Researcher: The target is HTH hxlR-type domain-containing protein.

Target sequence: MKDNISGCSVEEAMTVLGGRWRMLIISFLLEKPMRFNELRRAIPNISQRMLTLELRFLEEEGLILREVYAQVPVKVEYSITAEGQKLNKLVNTLQEVGLWLKSR

Starting minibinder sequence: SDLDDLPDNSYAVVETALKNISKEKDEELKRKVRKKLRKLGKMGDPENLVKIIEASRKVKSGKMSVKEFSKVLDKLL

The two are predicted to dock like this:
Amino acid sequence: MKDNISGCSVEEAMTVLGGRWRMLIISFLLEKPMRFNELRRAIPNISQRMLTLELRFLEEEGLILREVYAQVPVKVEYSITAEGQKLNKLVNTLQEVGLWLKSR
Amino acid sequence: SDLDDLPDNSYAVVETALKNISKEKDEELKRKVRKKLRKLGKMGDPENLVKIIEASRKVKSGKMSVKEFSKVLDKLL
């Protein structure tokens, strides 16, 4: 009996990385650390509530880090973790696929 | 959630503070602290946000109880 299921690894990836916003957020954070409002400006169609929920999820998965700097005014910065850096190749592939899909 | 309407920096501070006190077993105390944090987050005073995050880190490190943290919040309200 085969012990593999076709698409099982793809399903696991989509469970964590799926949706409209997660890989897009990751793509920006792979370039540089960003503040909340910088991400909102980079992703103009995302609501504040949705961005908050996606950032919390990505932090819980260990793919990004939230840092709060105790200064006036408070500085809050999101950055990619070492684990999140592993997604760089996927982002590049998604960008290539996105260009192909747009050109059709 | 009742935190969704907070300004961006307020949300980050309040969410971090709630995470830092999450091990507290007294659920009524946590509920009271959450309510105070939401009110302070809506006020958005930059100096108070710093005091909140600093105090919450003392809770995380064991240097302050959640009851003491609640009193710190009362002074900011």
């Amino acid at each position: 009996m085969k012990d593999n299921i076709s698409g099982c690894s793809v399903e696991e990836a989509m469970t964590v990385l799926g949706g409209r916003w997660r890989m897009l957020i990751i793509s920006f954070l792979l370039e540089k650390p960003m503040r909340f409002n910088e991400l909102r400006r980079a992703i103009p169609n995302i609501s504040q509530r949705m961005l908050t929920l996606e950032l919390r999820f990505l932090e819980e998965e260990g793919l990004i880090l939230r840092e709060v700097y105790a200064q006036v005014p408070v500085k809050v910065e999101y950055s990619i973790t070492a684990e999140g850096q592993k997604l760089n190749k996927l982002v590049n592939t998604l960008q290539e696929v996105g260009l192909w899909l747009k050109s059709r | 959630s009742d935190l969704d309407d907070l300004p961006d920096n307020s949300y980050a501070v309040v969410e971090t503070a709630l995470k830092n006190i999450s091990k507290e077993k007294d659920e009524e105390l946590k509920r009271k602290v959450r309510k105070k944090l939401r009110k302070l987050g809506k006020m958005g005073d930059p100096e108070n946000l710093v005091k909140i995050i600093e105090a919450s880190r003392k809770v995380k490190s064991g240097k302050m109880s959640v009851k003491e943290f609640s009193k710190v919040l009362d002074k900011l309200l």

Modeller: All structures and binding effects described here are computed predictions, not laboratory measurements.

Researcher: The first round is P46W, in helix 3 of the binder, where the proline rests against target P73. What happens?

Modeller: Predicted binding is greatly reduced, so the starting design remains the parent sequence. The variant cannot be placed on the target with confidence, which leaves its contacts unknown. Tryptophan may be too bulky here, or the proline may help shape the start of the helix.

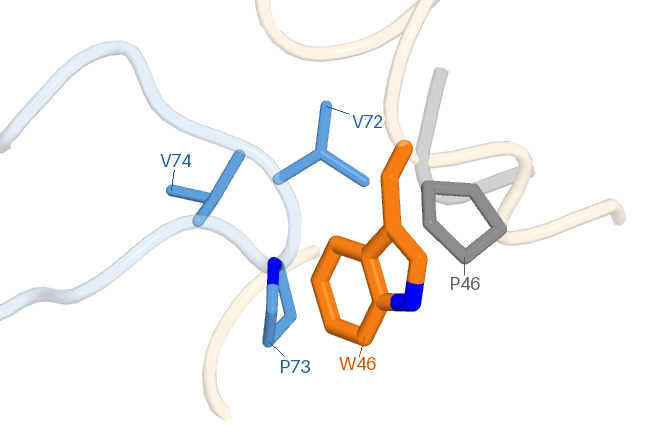
Binder P46W, with the old side chain gray, the new one orange, and target V72, P73 and V74 blue. Each close-up shows one of several predicted models, with close polar atoms joined by dashes; the text goes by what most predictions agree on, which may be fewer bonds.

Researcher: In helix 1, binder K19 forms a salt bridge with target E59. What does K19Y do?

Modeller: The modelled interaction gets stronger, and this becomes the parent sequence. The tyrosine lies against target R56. Elsewhere, binder D8 gains contact with target N37 and R40 and a hydrogen bond to Q48, while binder I53 loses target A70. An aromatic ring suits the flat, charged end of arginine, and that pairing may help seat the helix.

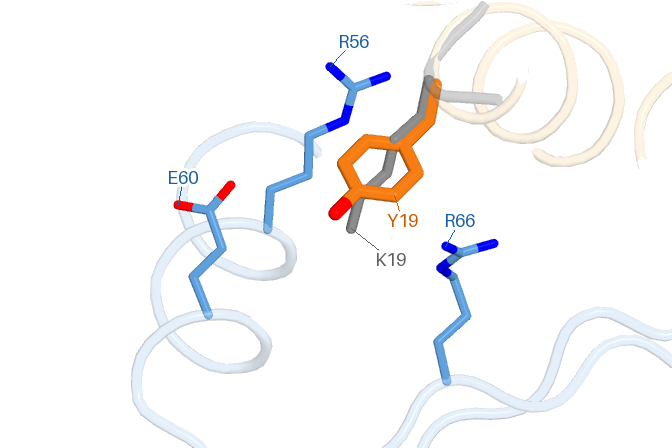
Binder K19Y near target R56, E60 and R66, with the old binder overlaid on the new pose.

Researcher: Binder S10, also in helix 1, has no lasting contact with the target. How does S10E fare?

Modeller: It is predicted to bind better, so E10 joins Y19 in the parent sequence. The glutamate finds no consistent partner on the target either, and the contacts do not explain the gain.

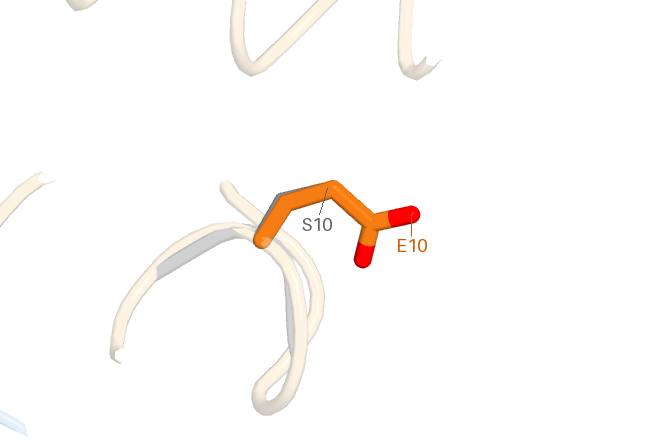
Binder S10E, with no target residue near enough to show.

Researcher: What about L3R, where a leucine in a binder loop just grazes target Q48?

Modeller: Predicted binding is essentially unchanged, and L3 stays. The arginine makes no stable contact, although binder D4 now meets target Q48. The leucine's light touch probably contributes little.

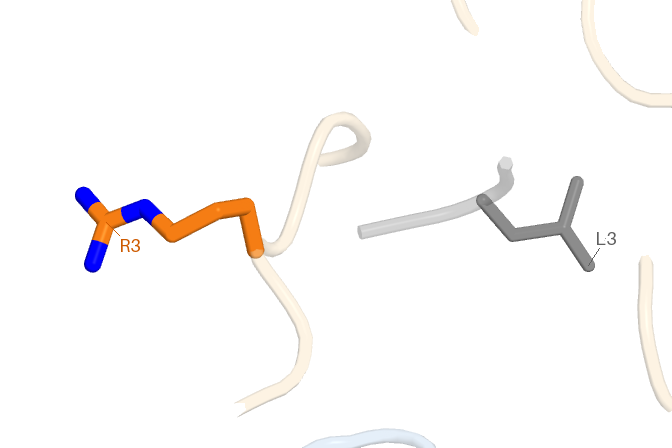
Binder L3R, with the old binder overlaid on the new pose and no target residue within drawing range.

Researcher: Binder N9, in helix 1, hydrogen-bonds to target R35. What follows from N9L?

Modeller: The variant is expected to be a weaker binder and is dropped. Leucine only brushes target P73 and V74, and binder I53 loses its contact with V74. A hydrocarbon side chain cannot hydrogen-bond, and such light packing seems a poor exchange.

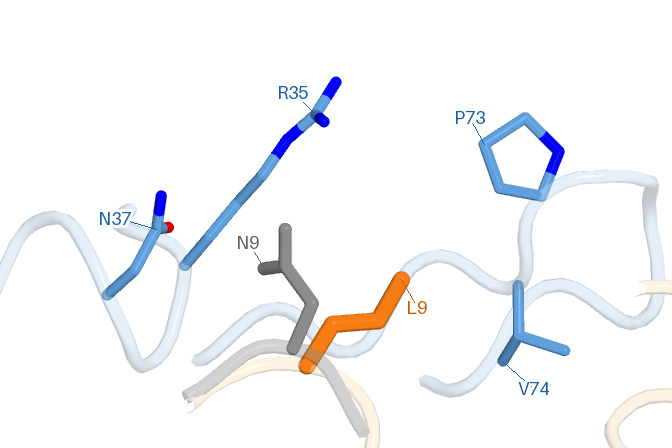
Binder N9L among target R35, N37, P73 and V74.

Researcher: And D45N, at a binder loop residue that has no regular partner on the target?

Modeller: It is about level with the parent sequence by the score and is not adopted. Asparagine has no partner either, which suggests that the negative charge here matters little to the interface.

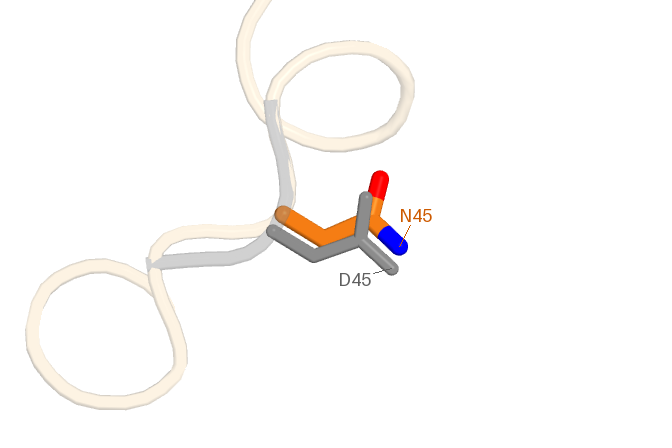
Binder D45N, with no target residue close enough to appear.

Researcher: The binder's own V72 sits in helix 4, without sustained target contact. What does V72F bring?

Modeller: The modelled interaction is about as strong as before, so valine stays. The larger ring does not engage the target, probably because this position lies outside the binding surface.

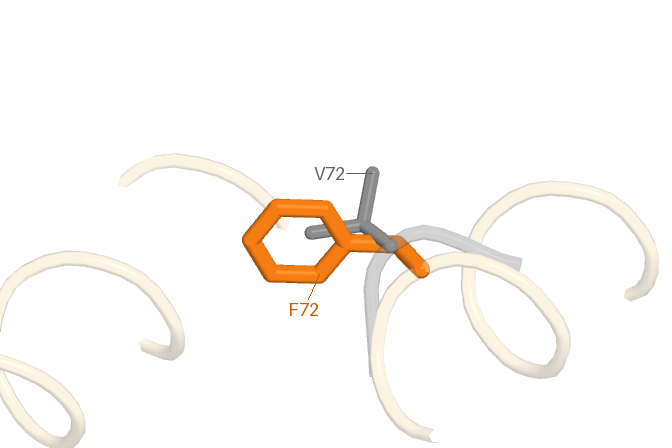
Binder V72F, with the target too distant to draw.

Researcher: In helix 3, binder R57 hydrogen-bonds to the backbone of target V68. How does R57L compare?

Modeller: It is superior by the score, and the parent sequence now carries E10, Y19 and L57. The leucine has no persistent target contact, and the new interactions appear on helix 1. Binder Y11 hydrogen-bonds to target T52, binder E15 forms a salt bridge with target R66, and binder Y19 hydrogen-bonds to target E60, while binder A12 loses target V76. Releasing the arginine's hold may let helix 1 settle more favorably.

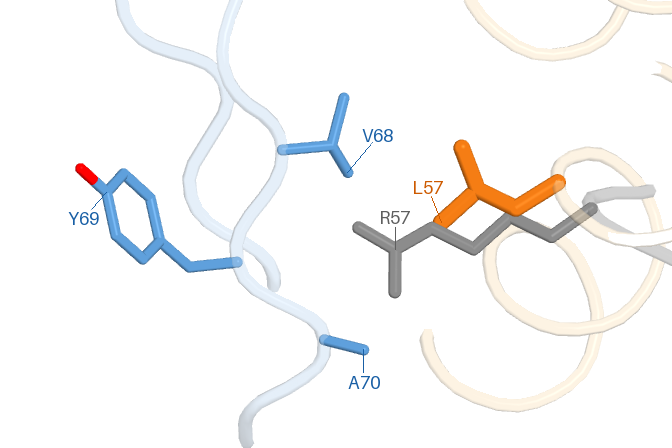
Binder R57L beside target V68, Y69 and A70.

Researcher: Binder I53, in helix 3, now nestles against target V68, A70 and V74. What is the result of I53L?

Modeller: It is predicted to bind far worse, and isoleucine is retained. Leucine keeps target V68 and V74 but loses A70. Binder V50 also loses target V74, while binder L57 picks up target V68. The isomers have the same size but branch at different carbons, so this hydrophobic patch appears sensitive to shape.

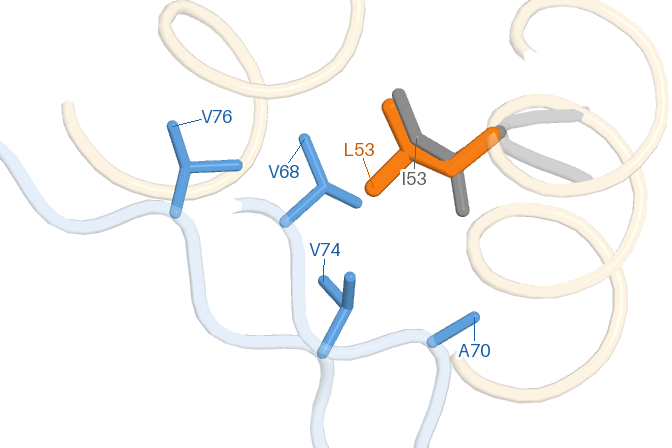
Binder I53L with target V68, A70, V74 and V76.

Researcher: A turn away, binder V50 lies along target A70, Q71, V72 and V74. What happens with V50K?

Modeller: There is no real change in predicted binding, and the parent sequence stands. Lysine keeps target A70, Q71 and V72 but not V74, and binder E54 loses target A70. The hydrocarbon stem of lysine can plausibly do much of the valine's job.

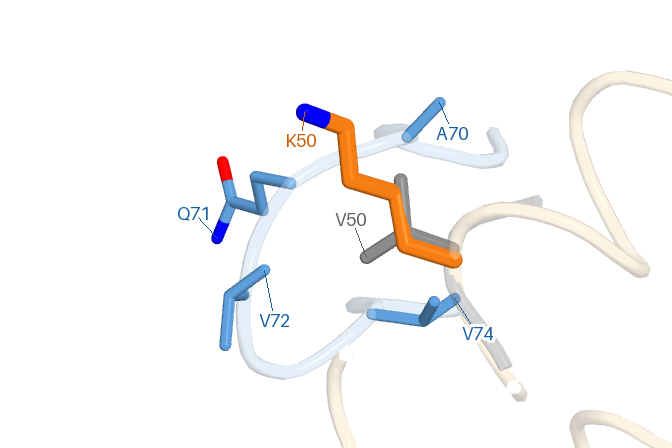
Binder V50K alongside target A70, Q71, V72 and V74.

Researcher: Back in helix 1, binder A12 sits against target F36. How does the replacement A12Y do?

Modeller: The modelled interaction gets much weaker, so alanine stays. Tyrosine touches target F36 and V76 and hydrogen-bonds to the backbone of V74. However, target R66 loses its salt bridge with binder E15, along with its hydrogen bond and packing with binder T16. The ring probably wedges that part of the helix away, costing more than its own contacts supply.

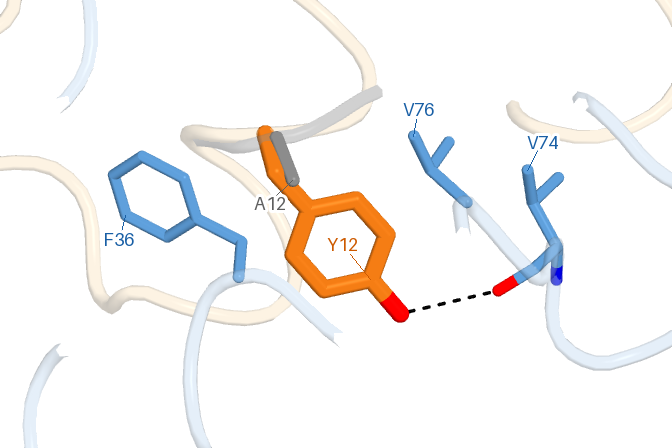
Binder A12Y near target F36, V74 and V76.

Researcher: Binder E54, in helix 3, leans on target A70. What about E54Q?

Modeller: It is predicted to bind about equally well and is not carried forward. Glutamine makes the same contact with target A70, which apparently does not depend on a negative charge.

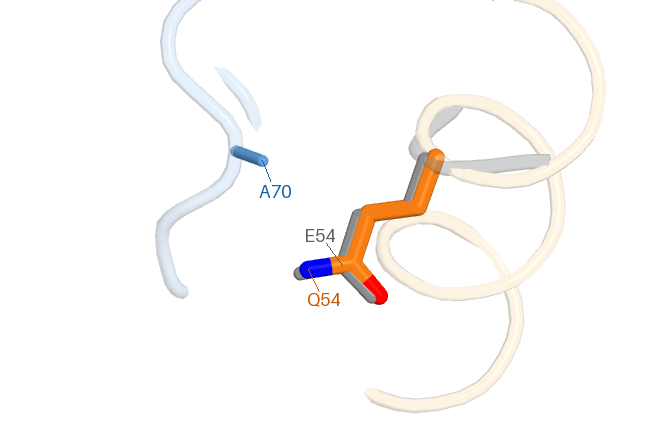
Binder E54Q next to target A70.

Researcher: This round is V50E, at the binder valine that touches target A70, Q71, V72 and V74. What is the outcome?

Modeller: By the score it is roughly tied with the parent sequence, which keeps V50. Glutamate preserves all those contacts, while binder E47 gains target V72 and binder E54 loses target A70. Taken with the lysine result, this suggests a partly exposed site where a charged tip can reach water.

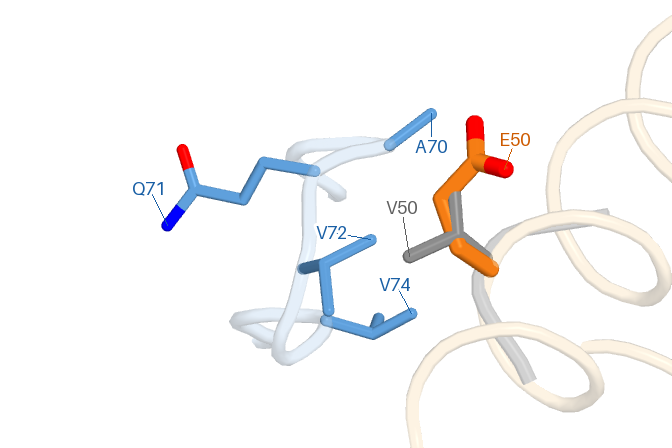
Binder V50E with target A70, Q71, V72 and V74.

Researcher: Binder Y19 now lies against target R56 and R66 and hydrogen-bonds to E60. What does Y19Q do?

Modeller: Predicted binding is reduced, so tyrosine remains. Glutamine hydrogen-bonds to target E59 instead. Binder A12 regains target V76, but binder Y11 loses its bond to target T52, and target R66 loses its salt bridge to binder E15 and its packing with binder T16. A small amide probably cannot support the arginines as a broad ring does.

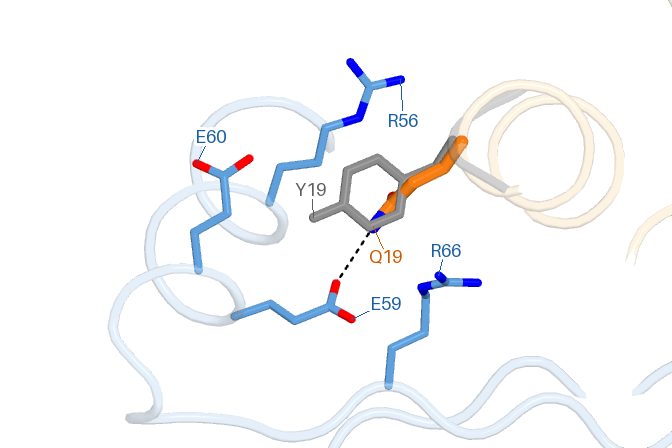
Binder Y19Q among target R56, E59, E60 and R66.

Researcher: D4, in a binder loop, makes only glancing contact with target Q48. How does D4Y turn out?

Modeller: The modelled interaction holds about steady, and the replacement is not kept. Tyrosine rests against target R49 and hydrogen-bonds to it. Those contacts bring no evident gain, perhaps because holding a flexible end of the chain in place has its own cost.

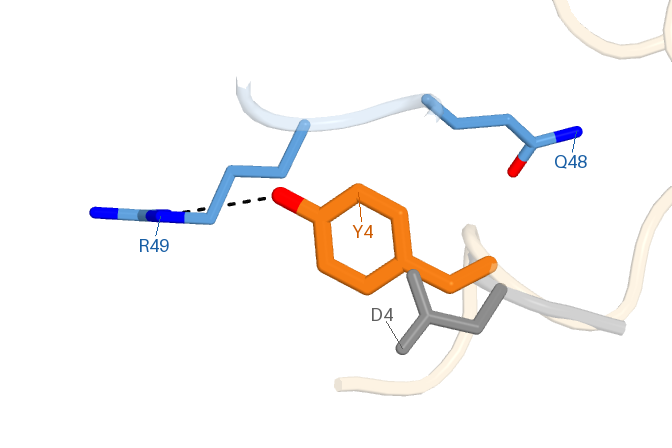
Binder D4Y near target Q48 and R49.

Researcher: What if binder E54, in contact with target A70, has its charge reversed by E54K?

Modeller: The variant is expected to be a similarly strong binder, and E54 stays. Lysine still meets target A70, and binder A12 regains target V76. Negative, neutral and positive side chains fare alike here, so the contact likely uses the stem they share.

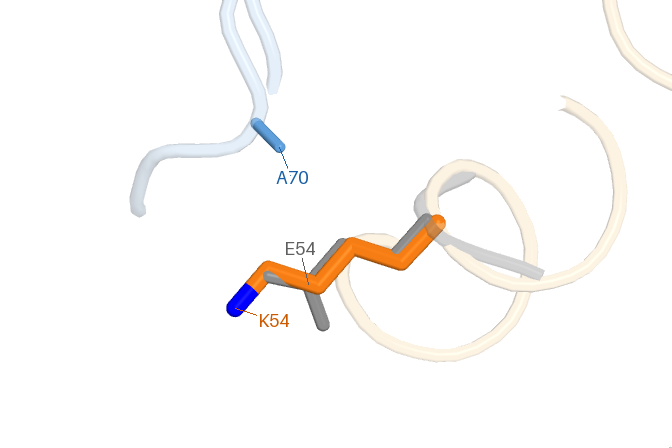
Binder E54K beside target A70.

Researcher: Binder E47, early in helix 3, skims target V72. What comes of E47Y?

Modeller: Predicted binding is more or less unchanged, leaving the parent sequence as it is. The tyrosine makes fuller contact with target V72, as does binder P46. This may be an edge of the interface where extra packing is worth little.

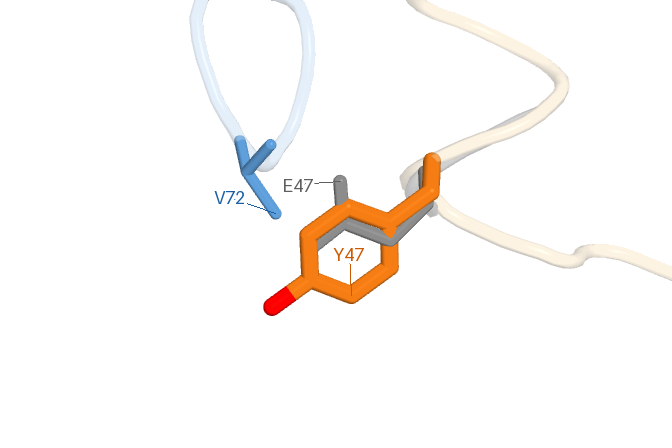
Binder E47Y next to target V72.

Researcher: Y19E replaces the binder tyrosine that touches target R56 and R66 and bonds to E60. How does it compare?

Modeller: It is inferior by the score and is set aside. Glutamate forms a salt bridge with target R56 and touches R66, but sits near the negative charge of E60. Binder A12 regains target V76, while binder Y11 loses its hydrogen bond to target T52, and binder E15 and T16 lose their polar links to target R66. Repulsion may contribute, but neutral glutamine also falls short, so the missing ring is the likelier shared cause.

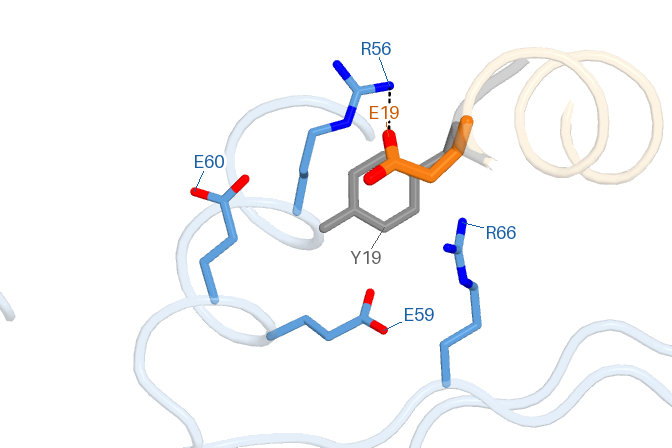
Binder Y19E with target R56, E59, E60 and R66.

Researcher: L6, in a binder loop, has a backbone hydrogen bond to target Q48. What does L6E do?

Modeller: The result is expected to be a much weaker binder, and leucine is kept. That bond disappears, and glutamate only brushes target N37. Binder D8 loses contact with target F36 and R40 and its hydrogen bond to Q48, although binder A12 regains target V76. The leucine may hold the loop in a shape that positions both its own backbone and D8.

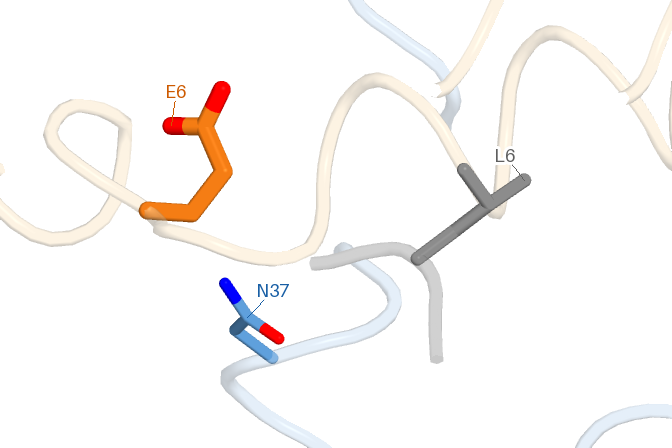
Binder L6E near target N37, with the old binder overlaid on the new pose.

Researcher: Which design is best overall?

Modeller: The one carrying S10E, K19Y and R57L. It is predicted to bind far better than the starting design, and its interface is modelled with confidence.

Final sequence: SDLDDLPDNEYAVVETALYNISKEKDEELKRKVRKKLRKLGKMGDPENLVKIIEASLKVKSGKMSVKEFSKVLDKLL

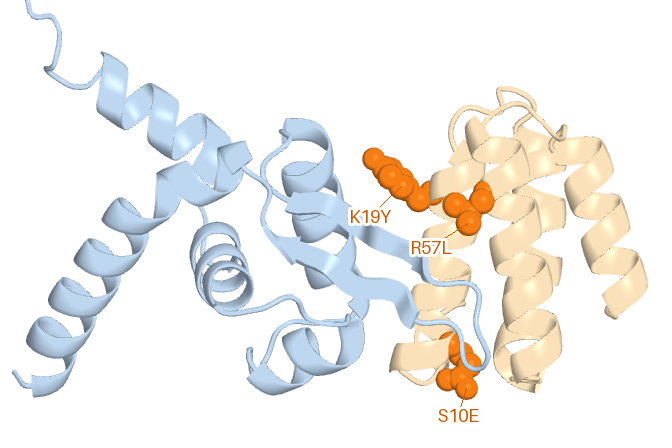
The final complex, with the target pale blue, the binder pale orange, and side chains that differ from the start as orange spheres.

Researcher: What does this target want from a binder?

Modeller: The predictions favor a helix 1 that meets the target's arginine-rich surface with acidic, polar and aromatic side chains. Binder D8 pairs with target R40 and Q48, binder Y11 with target F36, Q48 and T52, and binder E15 and T16 with target R66. At binder position 19, tyrosine is favored over lysine, glutamine and glutamate, probably because its ring can lie against target R56 and R66 while its hydroxyl reaches E60.

They also favor a close hydrophobic fit, with the binder's small A12 against target F36, its V13 against target V74, and its branched I53 across target V68, A70 and V74. Binder positions 50 and 54 touch the target but tolerate either charge. Binder E10 and L57 improve predicted binding without lasting contacts of their own, whereas the added contacts of tyrosine at position 4 or 47 leave it about the same.

On the binder, the predictions argue against a bulky ring at position 12 or 46, leucine at 9 or 53, and glutamate in place of L6. They favor replacements that preserve the network around target Q48 and R66 over those that gain a local contact at its expense.